# Interface mutations in a nanobody against a NIPSNAP domain-containing protein

The target is a NIPSNAP domain-containing protein from Pseudomonadota.

Target sequence: MTTYEMRIYTLKSAEAATAYRKIWIKHIESLKAFGIVTHGVFAVASDPAKVVALVDYPEGVDPKAASDRYMASDLFKADMAGFDFAWLSSVETILLNPETFSPLR

Starting nanobody, numbered sequentially rather than by an antibody scheme: EVQLVESGGGVVQPGGSLRLSCAASGFTNGFNKEYWYRQAAGIERELIASIFNDGSTYYVDSVKGRFTISRDNSENTMYLQMNSLRAEDTGLYYCAASQLMWPYIETYWGQGTLVTVSS

The predicted pose of the binder on its target:
Amino acid sequence: MTTYEMRIYTLKSAEAATAYRKIWIKHIESLKAFGIVTHGVFAVASDPAKVVALVDYPEGVDPKAASDRYMASDLFKADMAGFDFAWLSSVETILLNPETFSPLR
Amino acid sequence: EVQLVESGGGVVQPGGSLRLSCAASGFTNGFNKEYWYRQAAGIERELIASIFNDGSTYYVDSVKGRFTISRDNSENTMYLQMNSLRAEDTGLYYCAASQLMWPYIETYWGQGTLVTVSS
């Protein structure tokens, strides 16, 4: 069964959040090399400084270990080359197990 | 406690060179990415160069070919070699460094060192 993860990124400003969503165009592709599939990337309507991404992980893969491997990779570094990590104030994560009736499962 | 201290700023003529240093202390692990920023009067701080822990680098177009970012792991010090300096390079230069340990992303800042390019 695939494990999903909701990632809630808080950026320092709305401008930072806009820039970070554009990076996610690249992340959608680079994450695939690690078996991590992106199901959605969202602006948060009530908070323009937040970005939400919904991803999944391969069965039997530890989400933290996979994400650490991704962040150490040349693909991640290329995506983030011009990005200022100080613009990320925080990341919240919620691991999700899909219900059998869910459209995402 | 992690601290970054810049040094090497000063006054230089157009066409001259300076080397900035950023010494890091107060931590047990290295940084994943380190940066130089520049702030001219009345403008927001801008990223100008960065270096990942594997040595790969990034430069904005305005400094490419003139500035070189580098790192000495044994001294835990990052450098910015600035050549062919122009008046528009005048500003306060900051170093910063990030540690990435999912889901934690921490960034530390120095206090800045002033570079003035004038005749």
């Amino acid at each position: 069964m695939t494990t999903y993860e909701m990632r809630i990124y808080t950026l320092k400003s709305a401008e930072a959040a806009t820039a970070y969503r554009k990076i996610w165009i690249k992340h959608i592709e680079s994450l695939k090399a690690f078996g991590i599939v992106t199901h959605g990337v969202f602006a948060v309507a009530s908070d323009p400084a937040k970005v939400v991404a919904l991803v999944d992980y391969p069965e039997g893969v530890d989400p933290k270990a996979a994400s650490d491997r991704y962040m150490a990779s040349d693909l991640f570094k290329a995506d983030m080359a011009g990005f200022d990590f100080a613009w990320l104030s925080s990341v919240e994560t919620i691991l999700l197990n899909p219900e059998t009736f869910s459209p995402l499962r | 406690e992690v601290q970054l201290v810049e040094s090497g700023g000063g006054v230089v003529q157009p066409g001259g060179s300076l080397r900035l240093s950023c010494a890091a202390s107060g931590f047990t692990n290295g940084f994943n990415k380190e940066y130089w920023y520049r702030q001219a009067a009345g403008i927001e701080r801008e990223l100008i160069a960065s270096i990942f822990n594997d040595g790969s680098t990034y430069y904005v177009d305005s400094v490419k070919g003139r500035f070189t970012i580098s790192r000495d792991n044994s001294e835990n010090t990052m450098y910015l070699q600035m050549n062919s300096l122009r008046a528009e390079d005048t500003g306060l230069y900051y170093c910063a460094a990030s540690q990435l340990m999912w889901p934690y992303i921490e960034t530390y800042w120095g206090q800045g060192t002033l570079v003035t390019v004038s005749s």

Every structure and outcome here reflects a computational prediction of the interface, not a laboratory measurement.

## Aromatic contacts and their neighbours in the CDR loops

With S50A/W102V installed, the nanobody is predicted to be a far weaker binder than the starting design. Its S50, in CDR2, only grazes target A81, whereas W102, in CDR3, lies against target R7, Y9, S67, M71, V91 and T93 and makes backbone hydrogen bonds to K64 and D68. The variant cannot be placed reliably on the target. Valine is probably too small to replace the indole ring, although the two mutations are not tested separately.

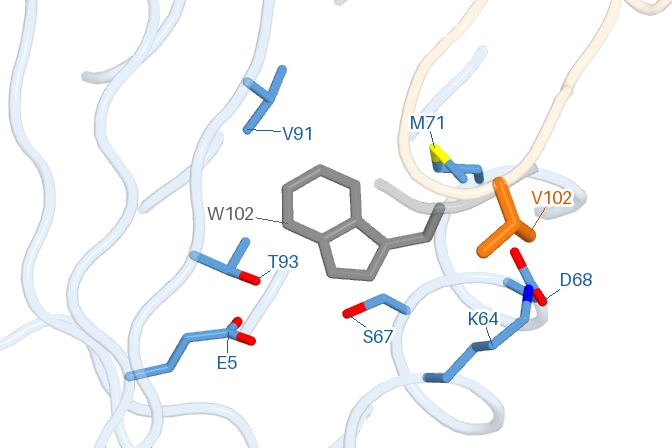
W102V overlaid on the earlier pose near target S67, M71, V91 and T93, with the old side chain gray, the new one orange and target residues blue. Each close-up shows one of several predicted models, with close polar atoms joined by dashes; the text follows the consensus of the predictions, so the two can differ.

Given K33R/F52R, the nanobody will likely bind far worse than the starting design. Its K33, in CDR1, hydrogen-bonds to the backbone of target M80, A81 and F83 and rests on F85, while its F52, in CDR2, covers target K77 and M80. No dependable binding mode emerges with the arginines. One may fit the backbone site poorly, and the other may be repelled by target K77.

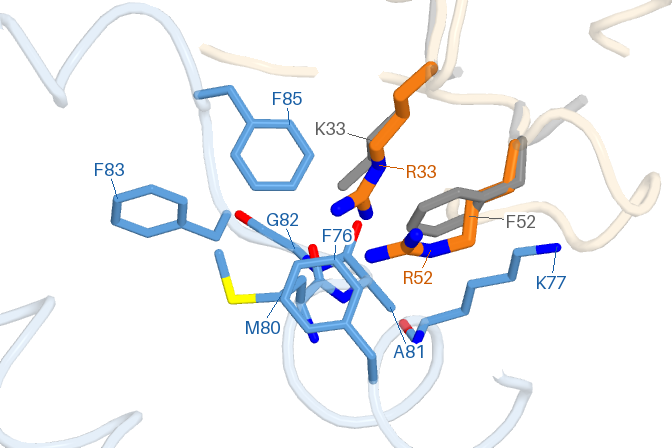
K33R/F52R overlaid on the earlier pose, with target K77, M80, A81, F83 and F85.

The S98N/I105V variant should bind far less strongly than the starting design. In CDR3, S98 sits against target F85, and I105 lightly brushes target F85, L88 and V91. The variant's position on the target is uncertain. A larger polar amide may crowd the F85 ring, but either mutation could be responsible.

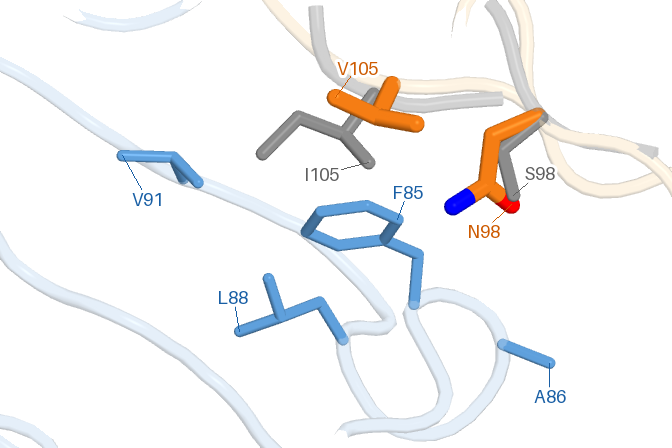
S98N/I105V superimposed on the earlier pose, beside target F85, A86, L88 and V91.

## The target surface from K77 to A86

N53D is predicted to enhance affinity over the starting design. In CDR2, N53 hydrogen-bonds to target K77, and aspartate turns this contact into a salt bridge. The gain plausibly comes from adding a complementary charge with almost no change of shape. N53D is carried forward as the best design so far.

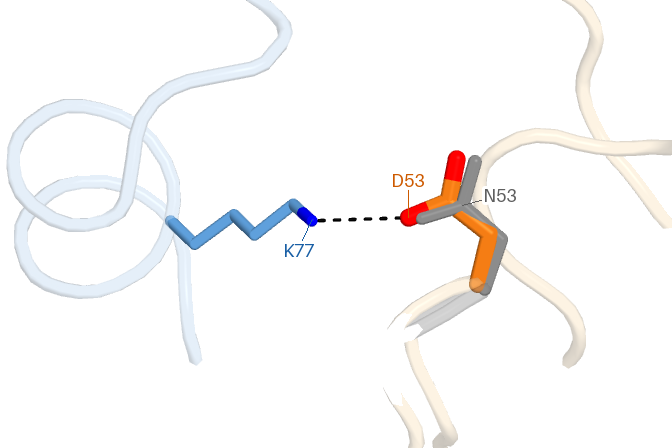
N53D beside target K77.

With Y35K, modelled binding becomes far worse than in the best design so far. The binder's Y35, in CDR1, leans on target F85, and the lysine variant has no trustworthy pose. A flexible, charged side chain is presumably a poor substitute for a ring next to this nonpolar residue.

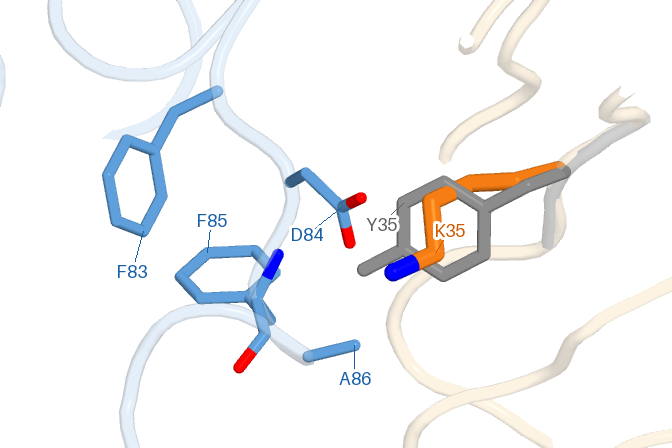
Y35K overlaid on the earlier pose, with target F83, D84, F85 and A86.

As for S50N/T107I, the variant is expected to bind about as tightly as the best design so far. N50 gains a hydrogen bond to the backbone of target A81, and I107, in CDR3, meets target A86 as threonine does. Elsewhere, binder L47 gains contact with target D84 and binder F52 with target A81, while binder S98 loses target F85. These changes bring no evident net benefit, and neither mutation is kept.

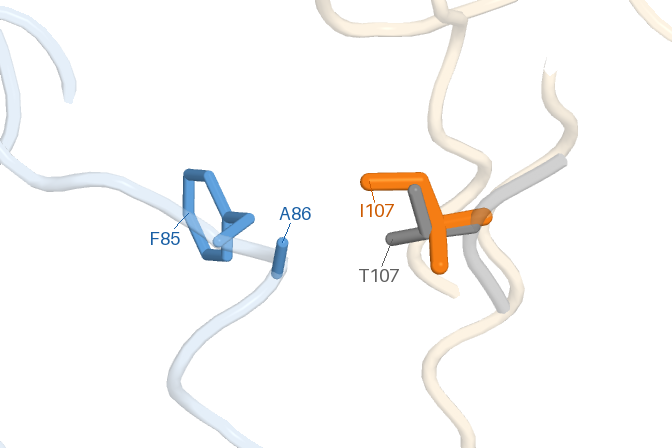
T107I next to target F85 and A86.

## The CDR3 residues around W102

With M101G/P103A in place, the nanobody is predicted to be far inferior to the best design so far. Its M101 only skims target K64, D68 and M71, while its P103 rests on target V91 and T93. The variant finds no convincing placement. Since these positions flank binder W102, adding glycine and removing proline may loosen the loop that presents the tryptophan.

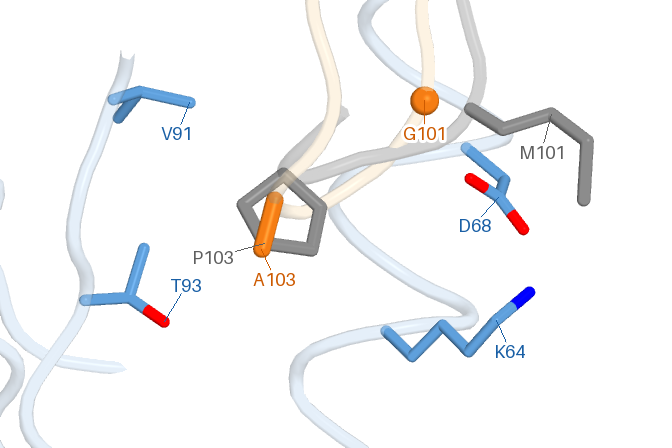
M101G/P103A with target K64, D68, V91 and T93.

If the nanobody receives I105M, it will likely bind far worse than the best design so far. The isoleucine makes only marginal contact with target F85, L88 and V91, yet methionine leaves the complex without a reliable pose. The contacts do not explain so large a loss; a β-branched side chain may help to shape the loop.

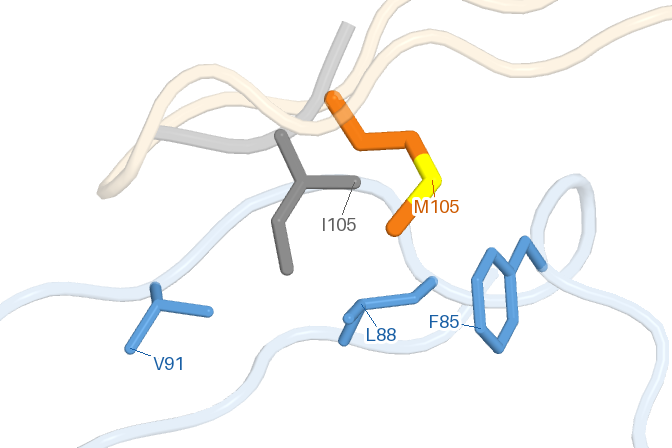
I105M near target F85, L88 and V91.

## The CDR2 face

The Y58L variant should bind far less strongly than the best design so far. The binder's Y58 lies over target A81 and G82, and with leucine no clear binding mode remains. A flat ring probably suits these small residues and their accessible backbone better than a shorter, branched side chain.

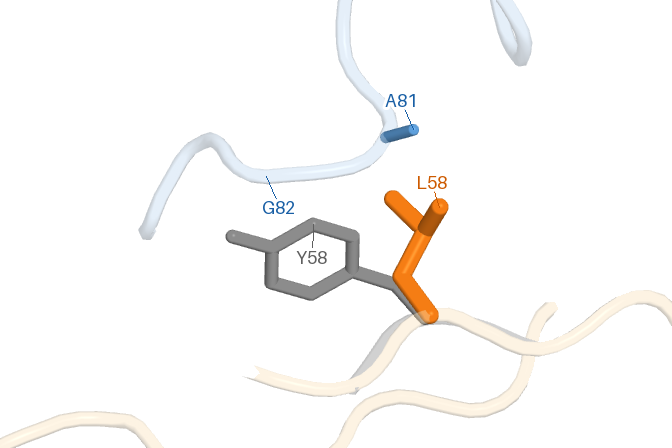
Y58L superimposed on the earlier pose, with target A81 and G82.

F52L/D54N is predicted to reduce affinity greatly relative to the best design so far. Binder F52 contacts target K77 and M80, while binder D54 forms a salt bridge with K77 but also sits near the like charge of target D74. The variant cannot be positioned with confidence. Any relief of repulsion seems outweighed by losing the ring, the salt bridge or both.

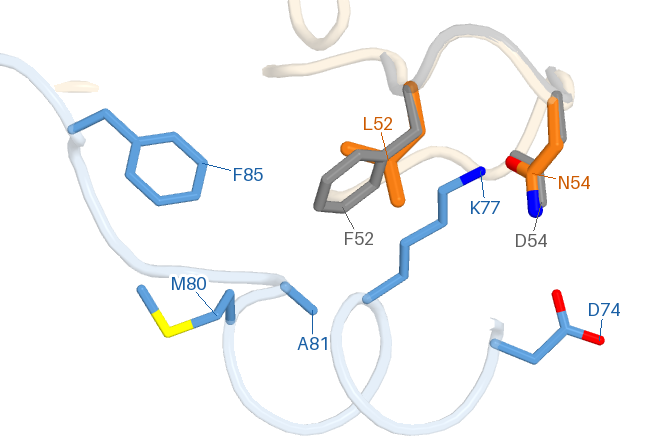
F52L/D54N overlaid on the earlier pose, near target D74, K77 and M80.

## The region around target M71, F76 and F85

With L100V, computed binding falls far below that of the best design so far. In CDR3, L100 reaches target M71, F76 and F85, whereas the shorter valine misses F76. Binder W102 also loses its backbone hydrogen bond to target D68, and binder T107 and W109 lose target A86. Underfilling this hydrophobic site appears to unsettle the surrounding interface.

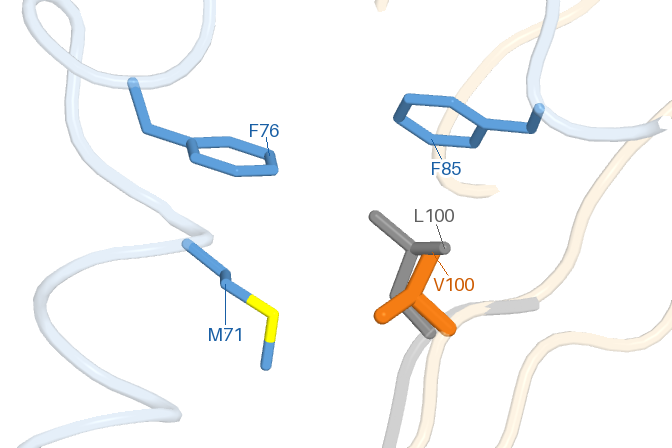
L100V among target M71, F76 and F85.

As for K33R/F52L, the variant is expected to bind far more loosely than the best design so far. The mutations replace the lysine bonded to the backbone of target M80, A81 and F83 and the ring lying on target K77 and M80, and no credible pose results. Each has appeared in another unfavorable pair, but neither alone, so their shares of the loss are unknown.

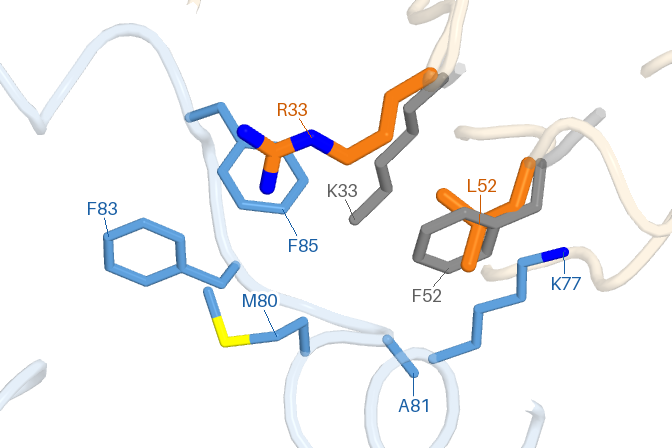
K33R/F52L overlaid on the earlier pose, with target K77, M80, A81, F83 and F85.

With K33G/L100F installed, the nanobody is predicted to be far superior to the best design so far. G33 has no persistent target contact, giving up the lysine's hydrogen bonds, while F100 meets the same target M71, F76 and F85 as leucine. Binder F52 shifts from target M80 to F85, and binder L47 gains target G82. Binder D54 loses its contact and salt bridge with target K77 and now touches D74.

The larger ring may fill the hydrophobic site more completely, and removing the lysine may free space around target F85, but neither mutation can be credited alone. Both join N53D in the new best design so far.

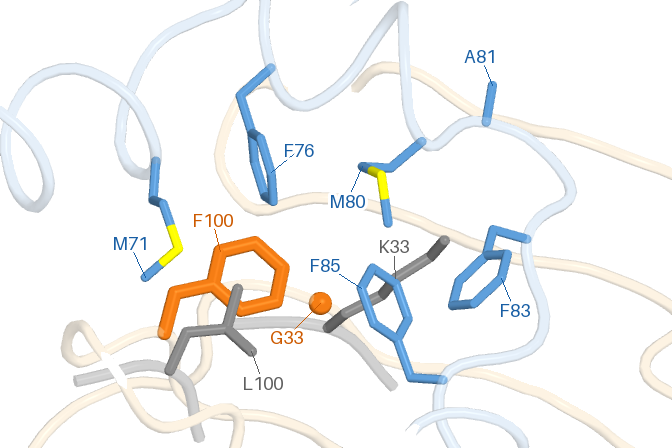
K33G/L100F with target M71, F76, M80, A81, F83 and F85.

Given F52I/M101D, the nanobody will likely bind far worse than this new design. Its F52 now spans target K77 and F85, and its M101 remains at the fringe of target K64, D68 and M71. The variant has no well-defined placement. Isoleucine may lack the ring's reach, or aspartate may be repelled by target D68, or both.

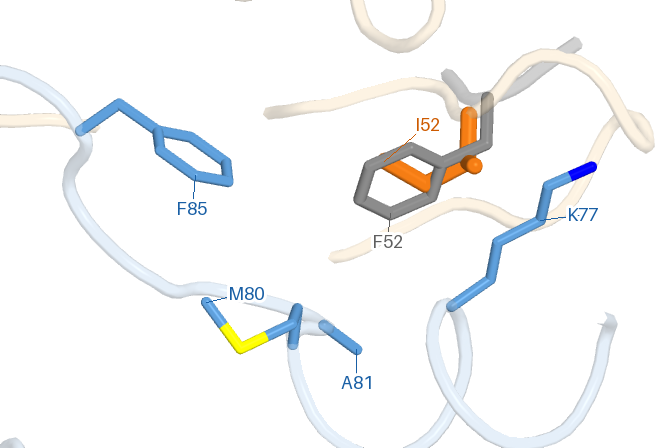
F52I near target K77, M80, A81 and F85.

The F52M variant should bind less strongly than the best design so far. Methionine keeps the contact with target K77 but loses F85. Binder L47, D54 and Y58 lose target G82, D74 and A81, respectively, while binder D54 gains target K77 and binder I105 gains target L88. This single mutation suggests that a flexible hydrophobic chain only partly replaces the aromatic ring.

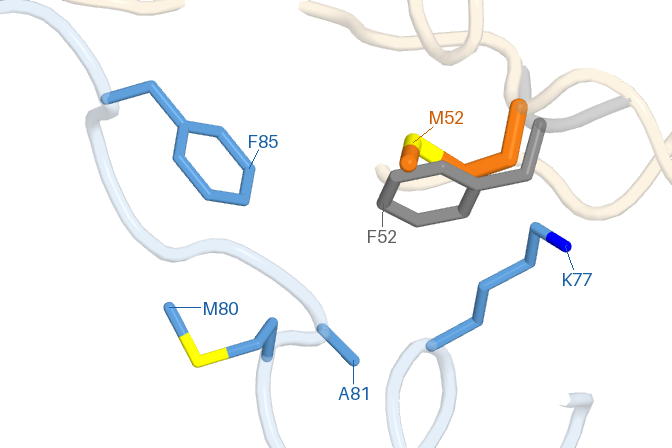
F52M near target K77, M80, A81 and F85.

I105V is predicted to leave affinity about level with the best design so far. Both β-branched side chains rest against target F85, so the extra carbon of isoleucine seems dispensable. This points toward S98N as the cause of the earlier S98N/I105V loss, although the backgrounds differ. I105V is not kept.

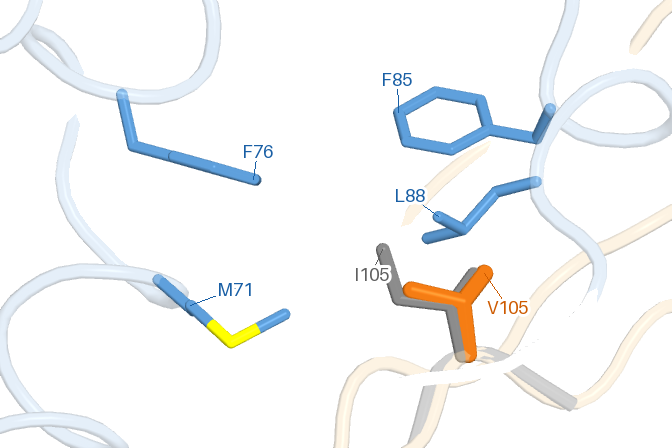
I105V with target M71, F76, F85 and L88.

## The interface as a whole

The best design overall is K33G/N53D/L100F, which has a confidently modelled interface and is predicted to bind far better than the starting nanobody.

Final sequence: EVQLVESGGGVVQPGGSLRLSCAASGFTNGFNGEYWYRQAAGIERELIASIFDDGSTYYVDSVKGRFTISRDNSENTMYLQMNSLRAEDTGLYYCAASQFMWPYIETYWGQGTLVTVSS

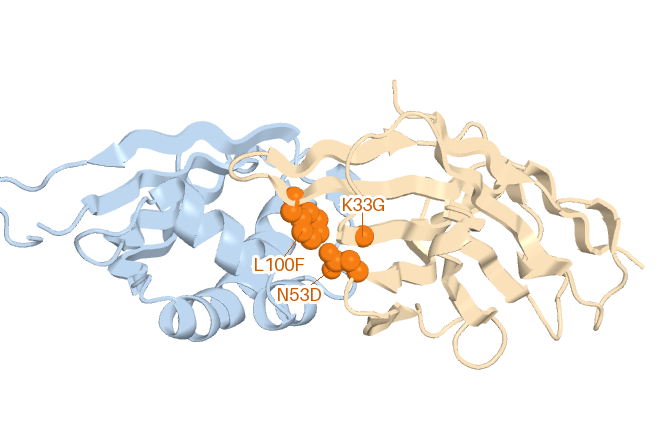
The final complex, with the target pale blue, the binder pale orange and the side chains changed by K33G/N53D/L100F as orange spheres.

The predictions favor a binder that surrounds target F85 with aromatic and hydrophobic side chains, here Y35, F52, F100 and I105. Phenylalanine at 100, paired with glycine at 33, best serves the site formed by target M71, F76 and F85, while position 105 accepts isoleucine or valine in that background. Binder W102, with P103 beside it, covers a broad neighbouring patch. Around this core, the models favor aspartate at 53 opposite target K77 and tyrosine at 58 over target A81 and G82. Framework Y37 and W109 contact target D84 and A86, though neither is tested by mutation.

The predictions disfavor valine at binder position 100, lysine at 35, leucine at 58 and methionine at 52 or 105. On the weaker evidence of paired mutations, they also argue against shrinking W102, altering its flanking residues, or introducing arginine at 33, other non-aromatic residues at 52 or asparagine at 98.